# Editing an antibody Fv against a CopG family regulator

The surface covered by the starting antibody Fv was mainly the C-terminal strand and tail of the target, a CopG family transcriptional regulator from Microbacteriaceae. This stretch offered hydrophobic side chains and backbone groups available for hydrogen bonding. All structures and binding outcomes here were computed, and none was measured.

Target sequence: MAETDAPTKKNTGTVRLNVNLNADTANALKHIAEERQISVTEAVRRAVAVYDYIDSESRKGRRIQTSNQDREDIREFVMMG

Starting design: VH: QVQLVQSGAEVKKPGSSVKVSCKASGGSVRQLALSWVRQAPGQGLEWMGWIVPKGGYTNYAQKFQGRVIITADESSNTAYMELNSLKSEDTAVYYCAKILLEGFFVVPGYINEIFDIWGQGTMVTVSS VL: DIVLTQTPLSLPVSLGDQASISCRSSQSVVDSNGKNQLHWYLQKPGQSPKLLIYKASNRFSGVPDRFSGSGSGTDFTLKISRVEAEDLGVYFCSQSLSNYPVTFGAGTKLELK

Numbering is sequential along each chain. Initially, heavy-chain CDR-H3 lay along target Arg75 to Met80, pairing backbone to backbone with target Val78 and Met80, while CDR-H1 and CDR-H2 added support.

## Step 1

Heavy-chain Val52→Ala, Tyr57→Asp and Pro108→Phe changed residues around target Val78. The valine had grazed it, the others had rested against it, and the tyrosine had also hydrogen-bonded to target Glu76. The variant was predicted to underperform the starting design by a wide margin. No reliable pose emerged, though aspartate may have been repelled by target Glu76.

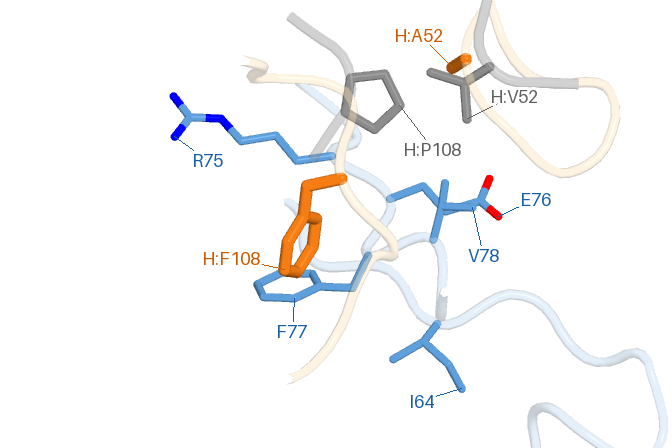
Heavy-chain Pro108→Phe and Val52→Ala are overlaid on the earlier pose, with old side chains gray, new ones orange, and target Ile64 and Arg75 to Val78 blue. In every panel, a dashed line is a polar contact in that particular model; only those that persist from model to model count as bonds in the text.

## Step 2

The edits were heavy-chain Gly55→Pro, Val106→Met and Val107→Phe. The glycine had brushed target Arg63, heavy-chain Val106 had contacted target Val78 and Met80, and heavy-chain Val107 had met target Phe77. Under these edits, predicted binding was far worse. The binder could not be placed confidently; the larger side chains may have crowded the strand, or proline may have distorted CDR-H2.

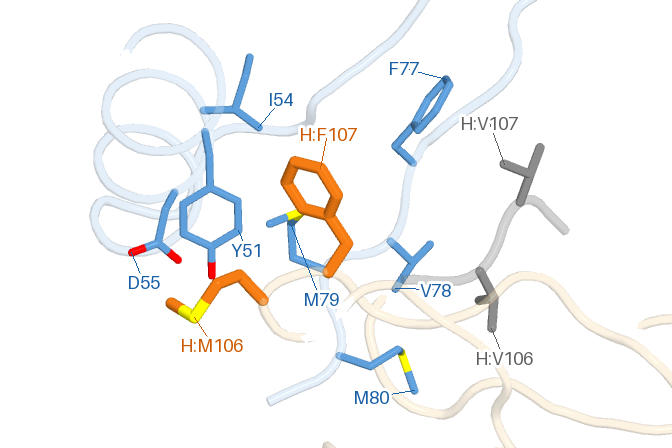
Heavy-chain Val106→Met and Val107→Phe are overlaid on the earlier pose near target Tyr51 and Phe77 to Met80.

## Step 3

Heavy-chain Gln31→Arg, Val107→Tyr and Pro108→Thr replaced residues that had, respectively, hydrogen-bonded to the backbone of target Gly81, touched target Phe77 and touched target Val78. The model indicated improved binding, and all three edits were carried forward.

The arginine hydrogen-bonded to the backbone of target Met80. The tyrosine hydrogen-bonded to target Thr66 and lay across target Arg75 to Phe77, while the threonine paired with the backbone of target Glu76. Proline lacks a backbone NH, so replacing it plausibly extended the strand pairing, although no edit was isolated. Elsewhere, hydrogen bonds formed to target Arg63 and Gly81, while heavy-chain Leu101 and Tyr110 lost their contacts.

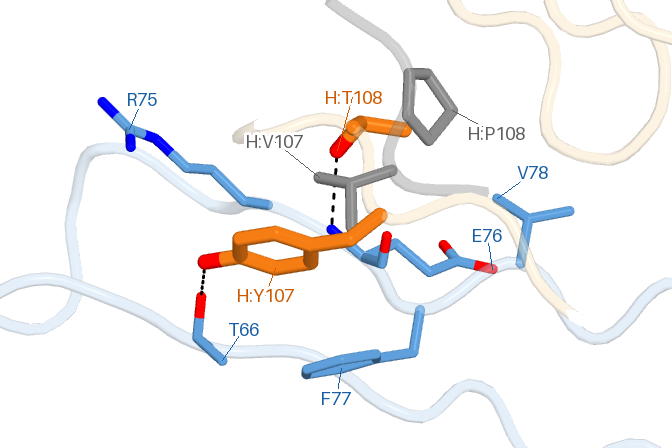
Heavy-chain Val107→Tyr and Pro108→Thr appear with target Thr66 and Arg75 to Val78.

## Step 4

This step combined heavy-chain Val52→Phe, Phe105→Asn and Thr108→Leu. The valine had rested on target Val78, the phenylalanine on target Phe77 and Met79, and the threonine had paired with target Glu76. The predicted outcome was a large loss of binding, without a dependable pose. Polar asparagine probably suited the hydrophobic patch poorly, but either other edit could have contributed.

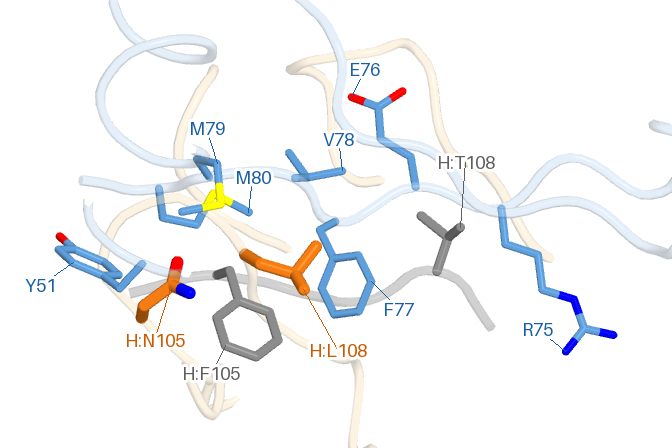
Heavy-chain Thr108→Leu and Phe105→Asn are overlaid on the earlier pose beside target Tyr51 and Arg75 to Met80.

## Step 5

Heavy-chain Gly109→Arg altered a residue in marginal contact with target Arg75. Modeling suggested that it greatly loosened binding relative to the best design so far. The pose was uncertain. Repulsion between the arginines was one possible cause, and a need for glycine's small size or flexibility was another.

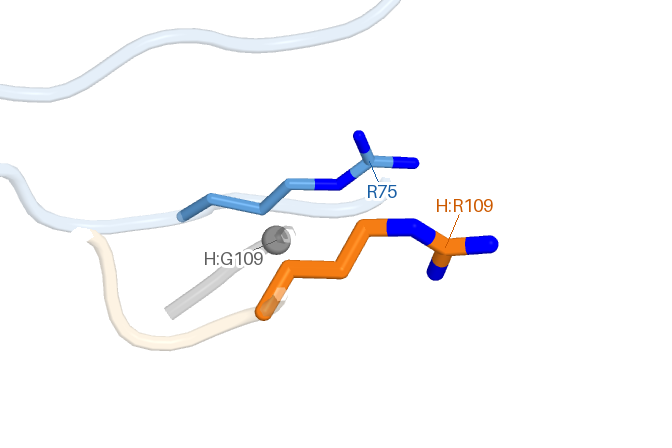
Heavy-chain Gly109→Arg appears with target Arg75.

## Step 6

Heavy-chain Val52→Trp enlarged a side chain that had sat against target Val78. When it was introduced into the best design so far, predicted binding was sharply weakened. No trustworthy pose resulted, but this lone edit suggested that the space beside the strand could not hold a bulky ring.

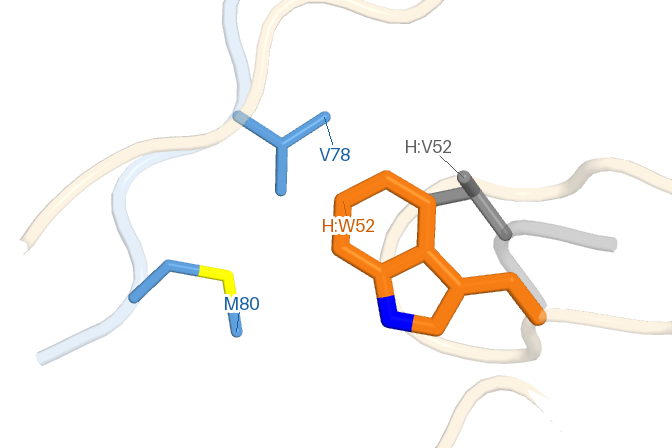
Heavy-chain Val52→Trp appears with target Val78 and Met80.

## Step 7

The edits were heavy-chain Arg31→Phe, Phe104→Trp and Phe105→Leu. The arginine had bonded to the backbone of target Met80, and the phenylalanines together had covered target Tyr51, Phe77 and Met79. In the prediction, the variant fell far short of the best design so far. Its contacts could not be assigned, but keeping the two CDR-H3 positions hydrophobic was apparently insufficient in this combination.

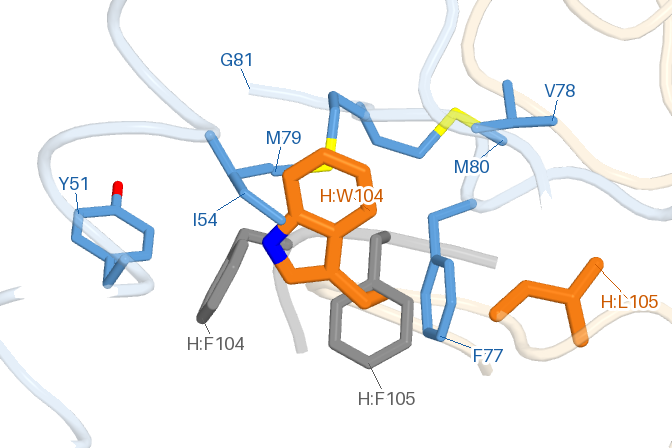
Heavy-chain Phe104→Trp and Phe105→Leu are overlaid on the earlier pose near target Tyr51, Ile54 and Phe77 to Gly81.

## Step 8

Heavy-chain Tyr57→Thr, Phe104→Leu and Tyr107→Lys each removed a ring. The first had contacted target Arg63, Glu76 and Val78, the second target Tyr51 and Met79, and the third target Thr66 and Arg75 to Phe77. Under these edits, computed binding was much worse, and the pose was unresolved. Losing both tyrosines probably sacrificed packing and hydrogen bonds together.

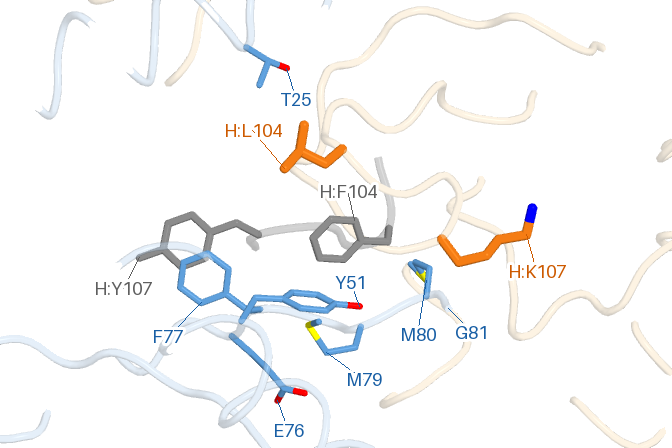
Heavy-chain Tyr107→Lys and Phe104→Leu are overlaid on the earlier pose near target Tyr51, Glu76, Phe77 and Met79.

## Step 9

This step combined heavy-chain Arg30→Lys, Tyr57→Arg and Phe104→Ile. The original arginine had skimmed target Met80, the tyrosine had hydrogen-bonded to target Arg63 and Glu76, and the phenylalanine had leaned on target Tyr51 and Met79. The model output was severely impaired binding, with no reliable placement. Arginine at heavy-chain position 57 could in principle pair with target Glu76, but nearby target Arg63 may have opposed it.

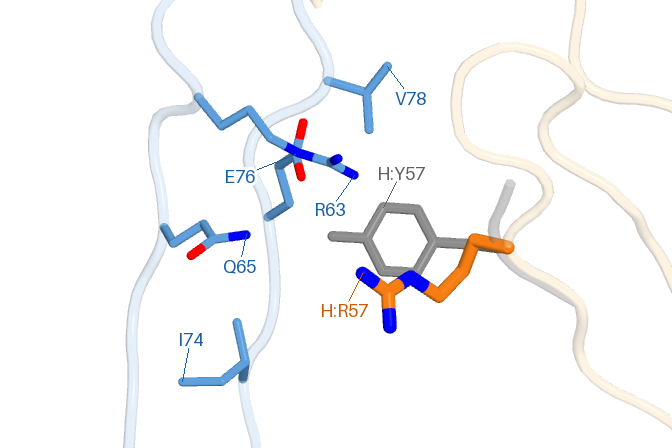
Heavy-chain Tyr57→Arg is overlaid on the earlier pose near target Arg63, Glu76 and Val78.

## Step 10

Heavy-chain Phe104→Gly removed the side chain touching target Tyr51 and Met79, at a residue whose backbone had paired with target Met80 and Gly81. The predicted outcome was a gain in binding, and the edit was kept.

Glycine retained only the backbone bond to target Met80. However, heavy-chain Leu101 regained contact with that methionine, and light-chain Lys55 formed a salt bridge with target Asp24. Removing the bulk or freeing the backbone may have let the Fv settle more favorably, which tryptophan, leucine and isoleucine would presumably not have allowed.

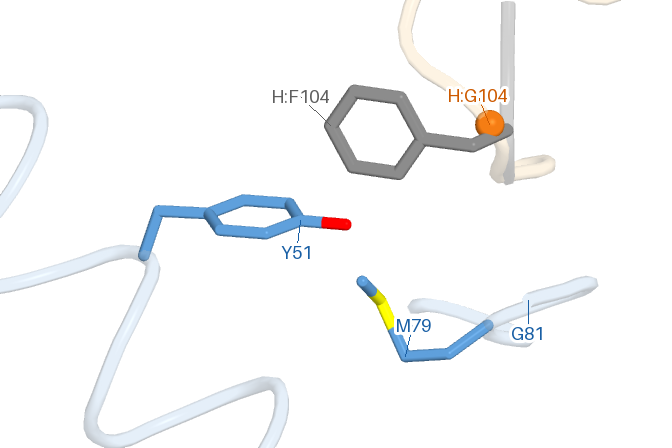
Heavy-chain Phe104→Gly appears with target Tyr51, Met79 and Gly81.

## Step 11

Heavy-chain Ala33→Val and Val106→Trp accompanied light-chain Lys55→Asp. The alanine had grazed target Met80, the valine had packed against it while pairing with target Val78, and the lysine had bridged to target Asp24. The modeled complex suggested far looser binding.

The pose changed. Heavy-chain Val33 met target Met80, but the tryptophan only brushed target Gly81 and the new aspartate made no lasting contact. Disrupted strand pairing and the reversed charge were both plausible causes.

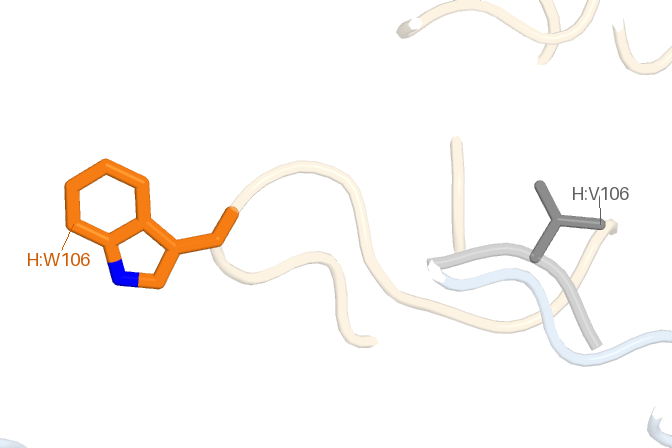
Heavy-chain Val106→Trp is shown with the old binder laid onto the new pose.

## Step 12

Light-chain Asn33→Ser changed a CDR-L1 residue with no stable target contact. When it was introduced, predicted binding was left essentially unchanged, and the edit was not kept. Serine also made no steady contact, which likely explained the result.

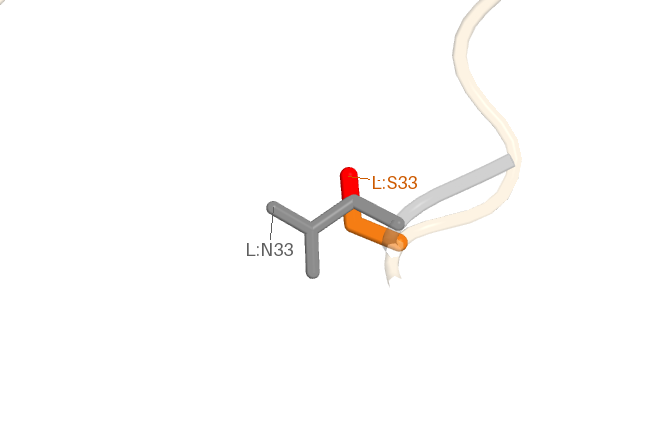
Light-chain Asn33→Ser is shown with no target residue near enough to draw.

## Step 13

Heavy-chain Val52→Ile accompanied light-chain Lys35→Asn and Asn58→Tyr. The valine had touched target Val78, the lysine had formed a salt bridge with target Asp24, and the asparagine had barely reached that aspartate. The variant was predicted to outperform the best design so far, and all three edits were carried forward.

Isoleucine stayed against target Val78, while light-chain position 35 lost its salt bridge. The new tyrosine lay on target Ala23 and Asp24 and hydrogen-bonded to target Asn27; light-chain Tyr54 also came against target Asp24. Broader coverage of this helix may have outweighed the lost charge pair, though the edits were not separated.

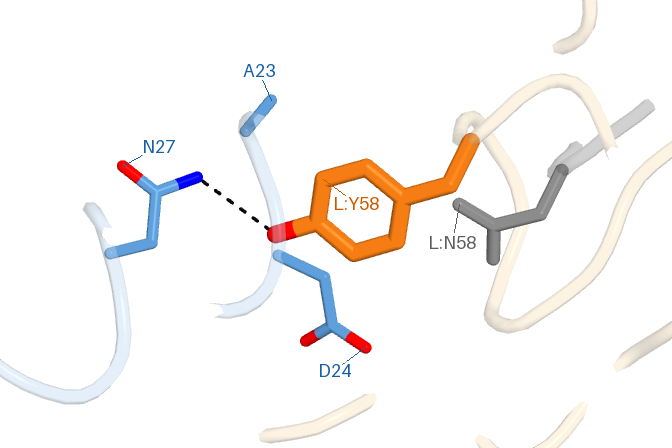
Light-chain Asn58→Tyr appears with target Ala23, Asp24 and Asn27.

## Step 14

Heavy-chain Tyr107→Val and Thr108→Pro, with light-chain Tyr58→Asn, restored starting residues. The heavy-chain pair had engaged target Thr66 and Arg75 to Phe77, and the light-chain tyrosine had engaged target Ala23, Asp24 and Asn27. Under these edits, predicted binding was far worse.

Valine and proline touched target Phe77 and Val78, respectively, and asparagine scarcely reached target Asp24. Hydrogen bonds at all three positions disappeared, as did the light-chain Tyr54 contact. New packing by heavy-chain Ile52 and Tyr110 apparently could not compensate, supporting the joint value of the replaced residues.

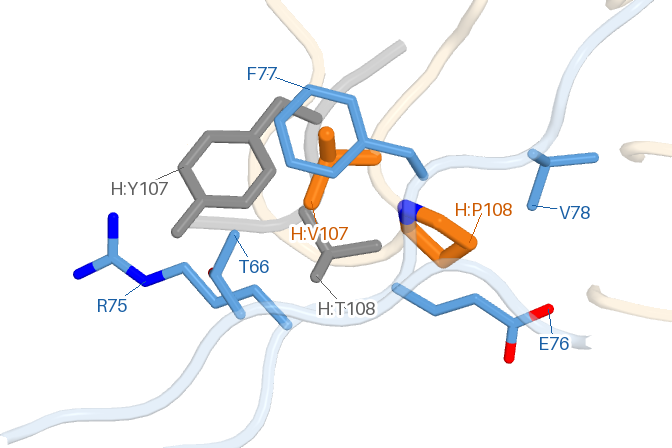
Heavy-chain Tyr107→Val and Thr108→Pro appear with target Thr66 and Arg75 to Val78.

## Step 15

Heavy-chain Lys54→Arg and Gly109→Pro accompanied light-chain Tyr54→Phe. The lysine had lain on target Val78 and bonded to the backbone of target Met79, the glycine had brushed target Arg75, and the tyrosine had touched target Asp24. The model indicated greatly impaired binding and gave no dependable contacts to explain it. Together with step 5, this suggested that heavy-chain position 109 favored glycine, although the other edits may have mattered.

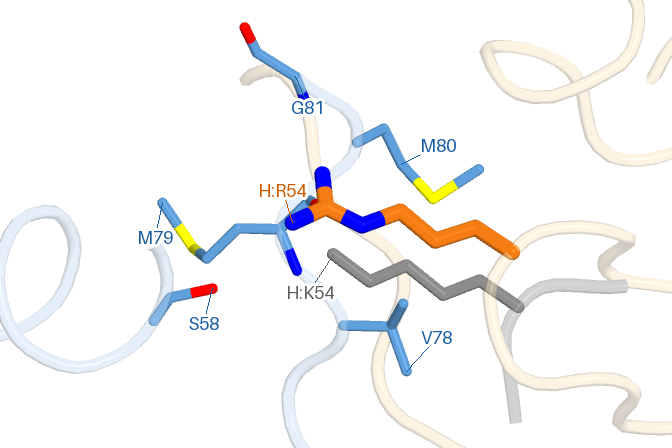
Heavy-chain Lys54→Arg appears with target Ser58 and Val78 to Gly81.

## The best design and what the target favored

The design from step 13 was the best overall, with a confidently modeled interface and far better predicted binding than the start.

Final design: VH: QVQLVQSGAEVKKPGSSVKVSCKASGGSVRRLALSWVRQAPGQGLEWMGWIIPKGGYTNYAQKFQGRVIITADESSNTAYMELNSLKSEDTAVYYCAKILLEGGFVYTGYINEIFDIWGQGTMVTVSS VL: DIVLTQTPLSLPVSLGDQASISCRSSQSVVDSNGNNQLHWYLQKPGQSPKLLIYKASYRFSGVPDRFSGSGSGTDFTLKISRVEAEDLGVYFCSQSLSNYPVTFGAGTKLELK

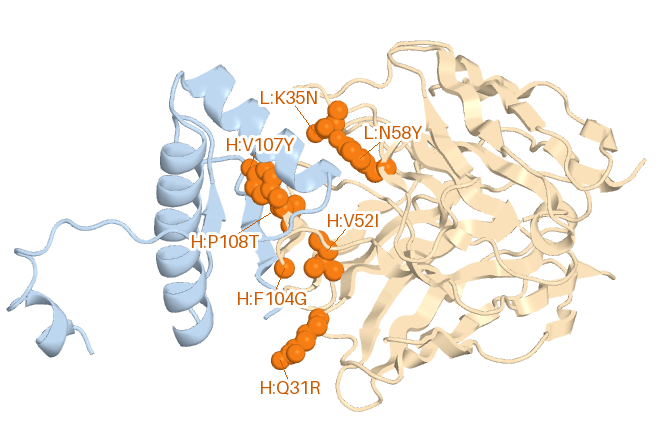
The whole final complex shows the target in pale blue, the binder in pale orange, and side chains differing from the start as orange spheres.

The predictions favored backbone pairing along the target's strand and tail, with heavy-chain Gly104, Val106 and Thr108 facing target Met80, Val78 and Glu76. Between them, aromatic heavy-chain Phe105 and Tyr107 covered target Phe77 and its neighbors. Heavy-chain Tyr57 and Lys54 supplied both packing and hydrogen bonds, while a medium-sized branched side chain suited heavy-chain position 52. At the helix around target Asp24, the favored design offered light-chain Tyr54, Tyr58 and positively charged Lys55.

Single edits argued against tryptophan at heavy-chain position 52 and arginine at 109, and for glycine over phenylalanine at 104. Less directly, the predictions for combined edits disfavored bulk at heavy-chain position 106, proline at 108 or 109, loss of the rings at 57, 105 or 107, and a negative charge at light-chain position 55.